Variants of a minibinder against the E2 domain of amyloid-beta-like protein

The starting design is a 68-residue minibinder that lays its first and third helices across a helical face of the E2 domain of the Caenorhabditis elegans amyloid-beta-like protein.

Target sequence: SQDPYFKIANWTNEHDDFKKAEMRMDEKHRKKVDKVMKEWGDLETRYNEQKAKDPKGAEKFKSQMNARFQKTVSSLEEEHKRMRKEIEAVHEERVQAMLNEKKRDATHDYRQALATHVNKPNKHSVLQSLKAYIRAEEKDRMHTLNRYRHLLKADSKEAAAYKPTVIHRLRYIDLRINGTLAMLRDFPDLEKYVRPIAVTY

Starting binder: EPLTKDQARFIVRRTARLLRKSGNPDAADKVLAMVEEMKASGETPDDIFVDAFDFLIENIPDDPDDKY

Modelled complex:
Amino acid sequence: SQDPYFKIANWTNEHDDFKKAEMRMDEKHRKKVDKVMKEWGDLETRYNEQKAKDPKGAEKFKSQMNARFQKTVSSLEEEHKRMRKEIEAVHEERVQAMLNEKKRDATHDYRQALATHVNKPNKHSVLQSLKAYIRAEEKDRMHTLNRYRHLLKADSKEAAAYKPTVIHRLRYIDLRINGTLAMLRDFPDLEKYVRPIAVTY
Amino acid sequence: EPLTKDQARFIVRRTARLLRKSGNPDAADKVLAMVEEMKASGETPDDIFVDAFDFLIENIPDDPDDKY
């Protein structure tokens, strides 16, 4: 019933699993559309046969079938759109969780490197952990931008509604990077040697 | 909460860096110029950030391997 993607507990292969879920959903939708189009073709054949014998009855039949066809197609497209949004929402939650984990791990390592630096200075360890943190935030930025560009292509109204959220997220990515760099201010050697590298990294 | 001028400057510098790394130094220079226009025009730091965002979206190439 429900796609196995929603039940996956280990997200090691998330990108691949997400793409496979989209493929399965698109295939199911394509099969439903093919079935409706075949049924429509059969009804059109019946209309053409009936038209020669009973033109008024055939026109009434055609009008009813057109209305039903339009309703069915509209329902299938609404279902497809809804399923895509559900799959994409789960994917976004998983990607955000993985990005947040990377940021937490890098923040932890950075704070540990700073604490160690008090008694056993090691600029390299501080720089490497800070670079890992910045990379995690930059991945978050690129994912956020890619998601927004996807929305622009898929649904311009939804994209417009989401834009304030995207702006907020990008703003706070940079504010977090800035705040994390500010922790170097209590260490003059790190402020002198690490900060200039990190600011441009 | 409103951005400070220093925060907006930091954000714009990071945006310019991203544009340079993606191969668009002219766009990076234009984004940096927005900070100077803020000083001259009285635009708020928040307004500059929104303008920089619109500019960024139009000037960062799609990553063909990062399909949402």

In the binder's first helix, Phe10 rests on target Asp174, Ile177, Asn178 and Leu181, while Arg14 pairs with target Glu138. In the third helix, Phe49 and Phe53 cover a hydrophobic patch around target Ile167 and Leu170, flanked by salt bridges from binder Asp46 and Asp54 to target Arg171 and Lys163, respectively. The binder's C-terminal tail runs past target Asn146, Arg149 and His150.

Every gain, loss or lack of effect described here is a computational estimate, and the structures too are computed rather than measured. Each step mutates the best design so far, called the reference, and is compared with it.

1. F10H/I57E makes predicted binding far weaker, and the starting design remains the reference. Binder His10 hydrogen-bonds to target Asn178 but gives up the phenyl ring's packing against Asp174, Ile177 and Leu181. Binder Glu57 stays on target Tyr148, adding a hydrogen bond to it and a salt bridge to Lys163. The new polar contacts apparently cannot repay the lost packing, though either mutation could contribute to the drop.

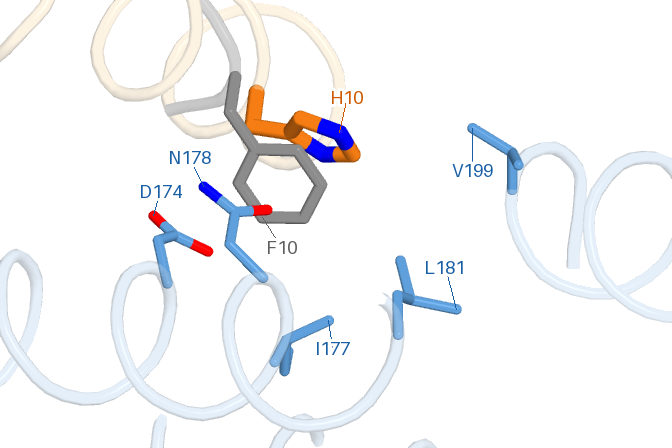
F10H, with the old side chain in gray, the new one in orange, and target residues including Ile177, Asn178 and Leu181 in blue. Each close-up shows one of several predicted models, with close polar atoms joined by dashes; a bond that most other predictions lack is treated as absent in the text.

2. D62W/D66H ranks better and becomes the reference. Binder Trp62 lies against target Arg149, where aspartate made a salt bridge, and binder His66 keeps the hydrogen bond and packing with target Asn146. Binder Tyr68 loses its hydrogen bonds to target Glu92 and Arg147. The contacts offer no clear reason for the gain, and neither mutation can be credited alone.

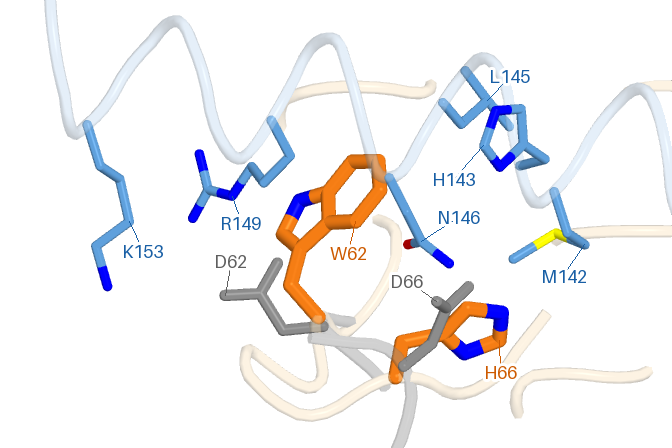
D62W/D66H beside target Asn146, Arg149 and Lys153.

3. I57F is predicted to be damaging and is dropped. The binder's isoleucine touches target Tyr148, and the phenylalanine also reaches Arg149 and Leu152, but neighbouring binder Leu56 comes off target Leu145. The ring may be too bulky to fit without disturbing the end of the helix, so its extra reach buys nothing.

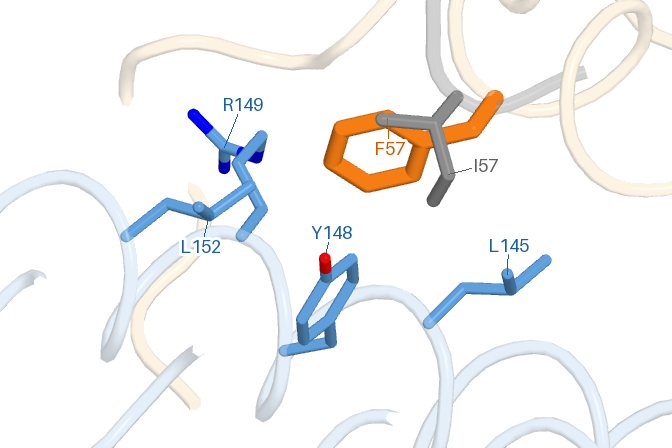
I57F among target Leu145, Tyr148, Arg149 and Leu152.

4. With I11S, predicted binding is slightly stronger, and the mutation is carried forward. The binder's isoleucine sits against target Asp174, and serine keeps that contact while adding a hydrogen bond. A hydroxyl is a more suitable neighbour for a carboxylate than a hydrocarbon is, which plausibly accounts for the small gain.

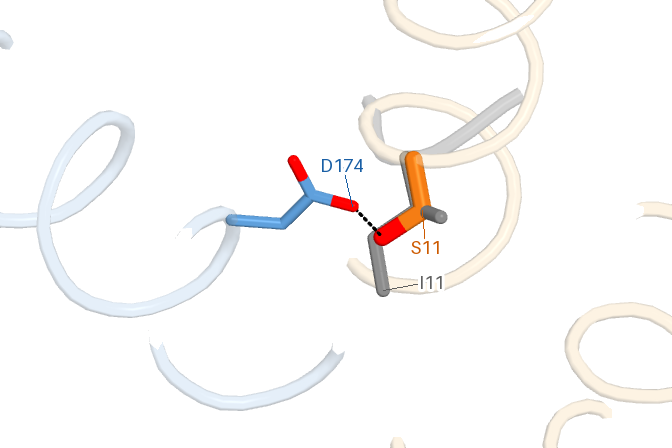
I11S next to target Asp174.

5. H66L/K67L is predicted to be tolerated, with no advantage, so the reference stands. Binder Leu66 cannot make histidine's hydrogen bond and only grazes target Asn146. Binder Leu67 keeps lysine's contact with target His15 and spreads onto Phe18 and Lys19. The loss and gain may cancel, or both may matter little.

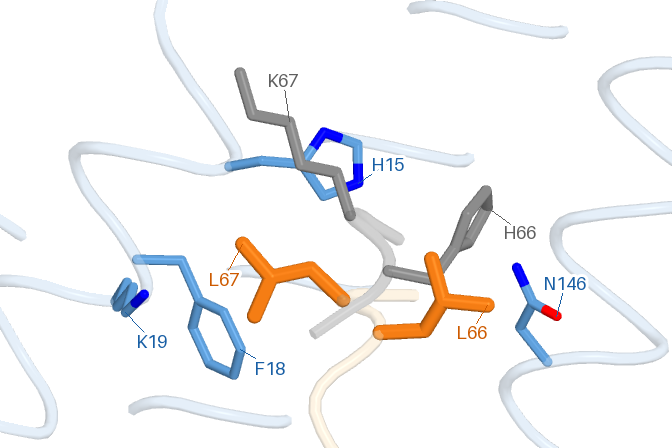
H66L/K67L with target His15, Phe18, Lys19 and Asn146.

6. F10H/F53D is far less likely to bind, by the model, and is set aside. Binder Phe53 fills a broad site formed by target Leu145, Tyr148, Lys163, Val166, Ile167 and Leu170. Aspartate loses all of this and, as the binder shifts, ends up near the like charge of target Asp174. Binder His10 keeps target Leu181 and reaches Val199, but leaves the rest of the Phe10 site. Removing both phenyl rings probably unseats the helices, although their shares cannot be separated.

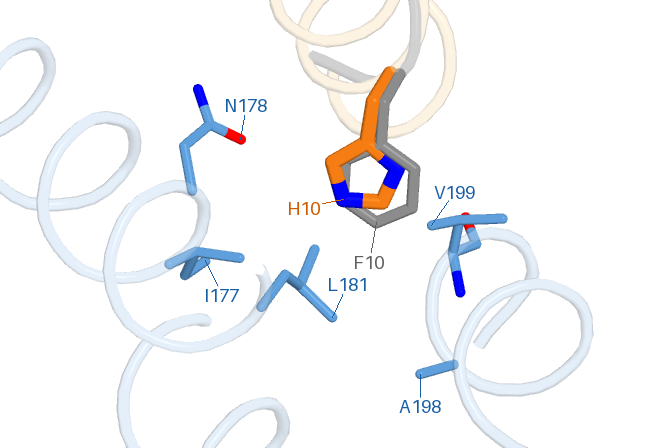
F10H, with the old binder laid onto the new pose, near target Asn178, Leu181 and Val199.

7. F10D/L18I ranks worse and is not kept. Binder Asp10 retains only a glancing contact with target Asn178, and binder Ile18 merely brushes target Met142, where leucine was packed. Binder Arg14 also switches its salt bridge from target Glu138 to Asp174. Both mutations reduce hydrophobic contact along the first helix, so either could be responsible.

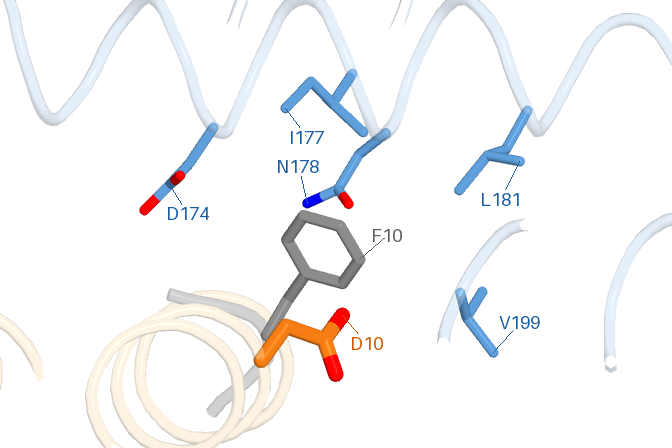
F10D facing target Asp174, Ile177, Asn178 and Leu181.

8. I57L leaves predicted binding about the same, and isoleucine stays. In the current reference, binder Ile57 touches target Tyr148 and Arg149, and leucine does likewise. Taken with the phenylalanine result, this suggests that the site suits a medium-sized aliphatic side chain and cares little about where it branches.

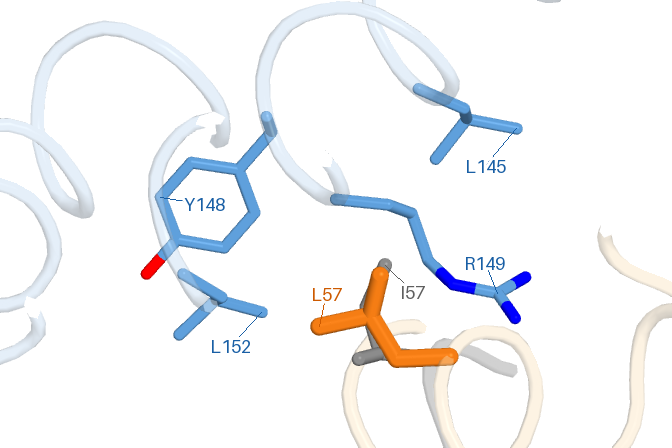
I57L against target Tyr148 and Arg149.

9. The model treats F49E/K67N as neutral, and the reference is unchanged. Binder Glu49 loses the ring's contact with target Leu170, but still lies against Ile167 and Arg171 and forms a salt bridge with the latter. Binder Asn67 adds a hydrogen bond to the existing contact with target His15. Position 49 borders a positive charge, so an ion pair may make up for some lost packing.

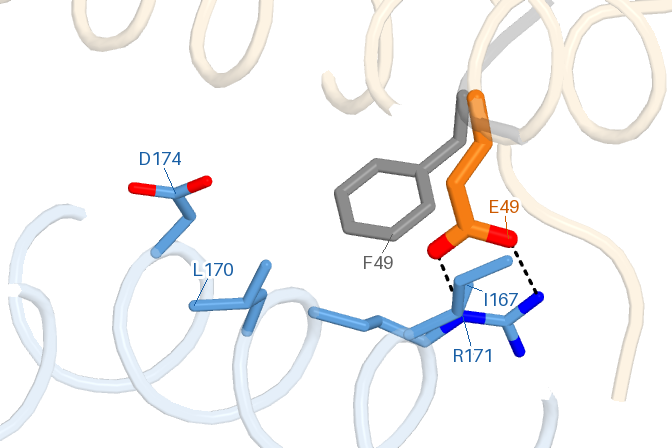
F49E near target Ile167, Leu170 and Arg171.

10. Y68S ranks level with the reference and is not adopted. Binder Tyr68 lies against target His143, Asn146, Arg147 and His150, with hydrogen bonds to His150 and His91, whereas serine only touches His91. That so much contact can go without cost suggests that the end of the tail contributes little, perhaps because it is loosely positioned.

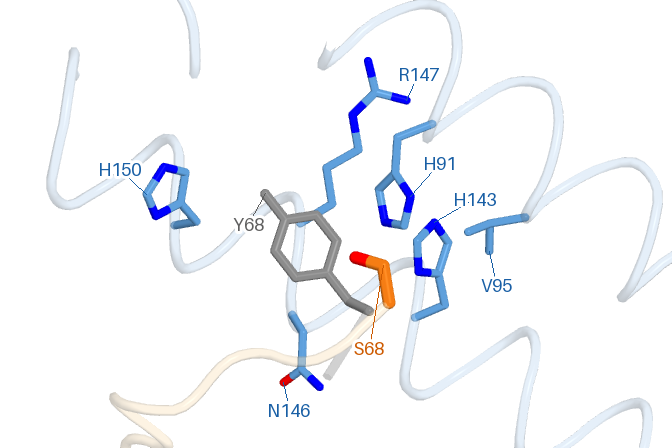
Y68S with target His91, His143, Arg147 and His150.

11. For P2W/R17M, predicted binding is slightly weaker, and neither mutation is kept. Binder Trp2 covers target His168, Arg171 and Tyr172, where proline hardly made contact. Binder Met17 stays against target Tyr201 but loses arginine's salt bridge to Glu138 and its hydrogen bonds to the backbone of Thr200 and Tyr201. Those polar losses may outweigh the new packing, though binder Glu1 and Leu3 also let go of target Arg171.

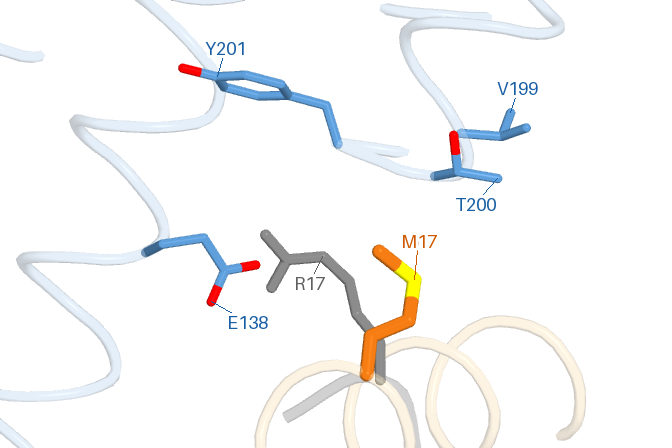
R17M beside target Glu138, Thr200 and Tyr201.

12. L3M makes no appreciable difference to predicted binding, so leucine remains. Binder Met3 keeps the contact with target Arg171 and loses the one with Leu175. That second contact also disappears in several variants that leave position 3 alone, so it is probably marginal.

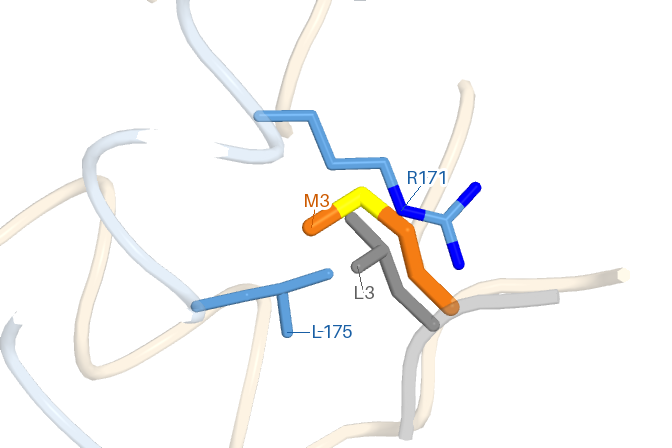
L3M next to target Arg171 and Leu175.

13. I60L/W62D is predicted to be slightly advantageous and gives the new reference. Binder Leu60 rests on target Arg149, whereas isoleucine had come to lie on Met142. The restored binder Asp62 replaces tryptophan's packing with salt bridges to target Arg149 and Lys153. An acid suits this basic patch, but the gain belongs to the pair. It does suggest that the tryptophan from step 2 is dispensable, while His66 from that step stays in the binder.

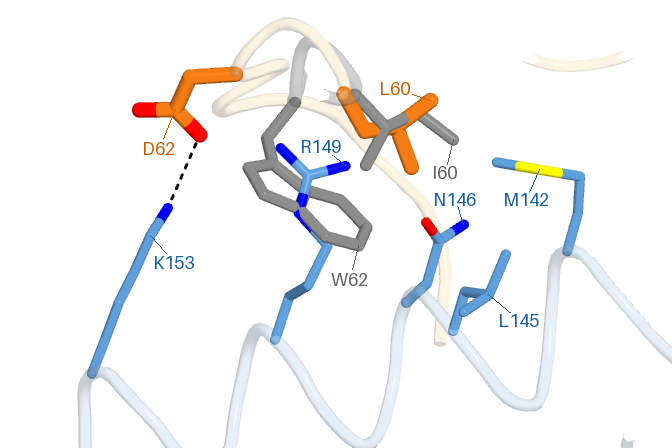
I60L/W62D with target Met142, Arg149 and Lys153.

14. E1Y/F10T weakens predicted binding and is discarded. Binder Tyr1 preserves the backbone hydrogen bond to target Arg171, while binder Thr10 scarcely reaches target Asn178 and leaves Ile177 and Leu181. As in step 7, binder Arg14 swings from target Glu138 to Asp174. With the contact at position 1 unchanged, the missing ring is the likelier cause.

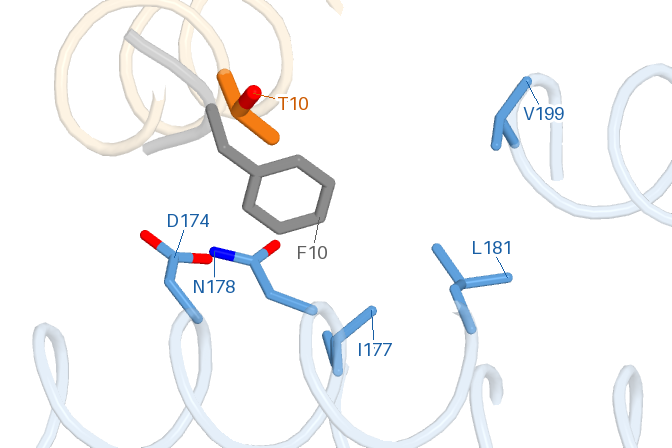
F10T facing target Asp174, Ile177, Asn178 and Leu181.

15. D62E/K67R is about as likely to bind as the reference, by the model, and is not carried forward. Binder Glu62 keeps the salt bridge to target Lys153 but loses that to Arg149. Binder Arg67 reproduces lysine's contact with target His15 and its backbone hydrogen bond to Asn146. Both mutations conserve charge, which may be enough in this loop.

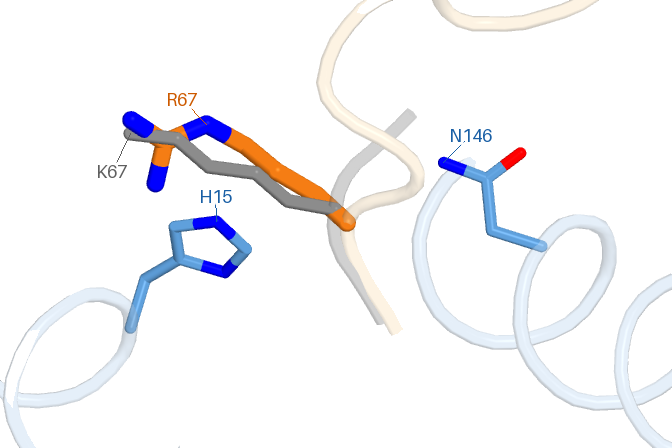
K67R near target His15 and Asn146.

16. K67F is predicted to be tolerated but does not displace the reference. The binder's new ring leaves target His15 and Asn146 for Phe18, Glu88, His91 and His150. Meanwhile binder Asp62 loses its bridge to target Lys153, and binder His66 comes off target Asn146. The tail seems to exchange one set of contacts for another of similar worth.

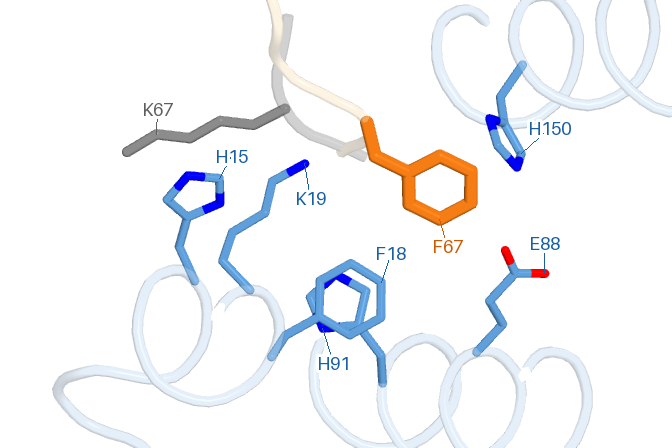
K67F among target His15, Phe18, Glu88, His91 and His150.

17. L60Q/P61E ranks about the same, and the reference holds. Binder Gln60 lies against target Arg149 as leucine did, and adds hydrogen bonds to it through side chain and backbone. Binder Glu61 loses proline's backbone hydrogen bond and makes little contact with that arginine. The hydrogen bonding essentially moves along by one residue, which may explain the unchanged ranking.

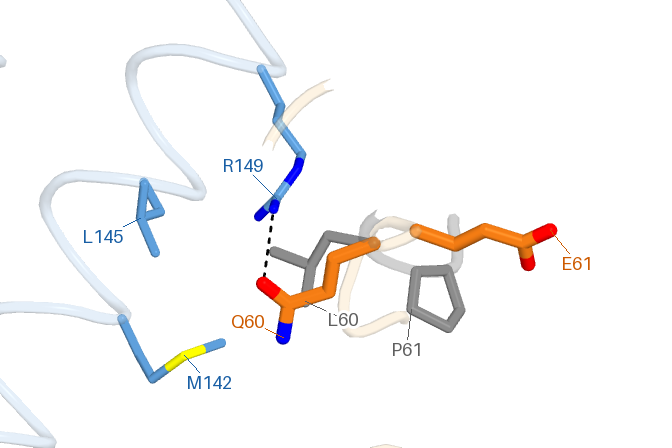
L60Q/P61E beside target Met142, Leu145 and Arg149.

The best design overall is the one from step 13: EPLTKDQARFSVRRTARLLRKSGNPDAADKVLAMVEEMKASGETPDDIFVDAFDFLIENLPDDPDHKY

It differs from the start by I11S/I60L/D66H and ranks far better, and its interface is predicted with confidence.

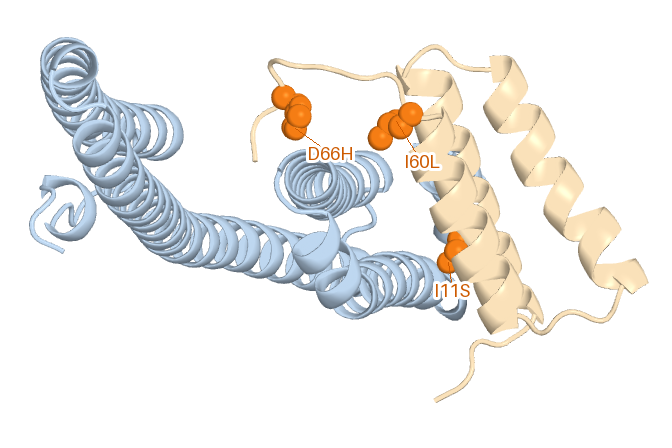
The whole final complex, with the target in pale blue, the binder in pale orange, and side chains that differ from the start as orange spheres.

Against this target, the predictions favor a binder that keeps a phenyl ring on each contacting helix: Phe10 over target Ile177 and Leu181, and Phe53 in the site around target Tyr148, Val166, Ile167 and Leu170. Every variant with a smaller or more polar residue at position 10 ranks worse, although each carries a second mutation. The case for Phe53 rests on its broad packing and on one variant that also lacks Phe10. At binder position 57, isoleucine or leucine is preferred to an aromatic ring.

Around this core, the predictions lean toward polar groups matched to the target's charges. A small hydrogen-bond donor at binder position 11, facing target Asp174, gives a slight predicted gain on its own. Evidence from paired mutations also supports arginine at binder position 17 near target Glu138 and Tyr201, leucine at 60 with an acid at 62 beside target Arg149 and Lys153, and histidine at 66 against target Asn146.

Binder positions 3, 49, 61, 67 and 68 accept the substitutions tried, and adding contacts at the end of the tail brings no predicted benefit. The changes to avoid, by the model, are replacing Phe10 or Phe53 with polar or charged residues and crowding position 57.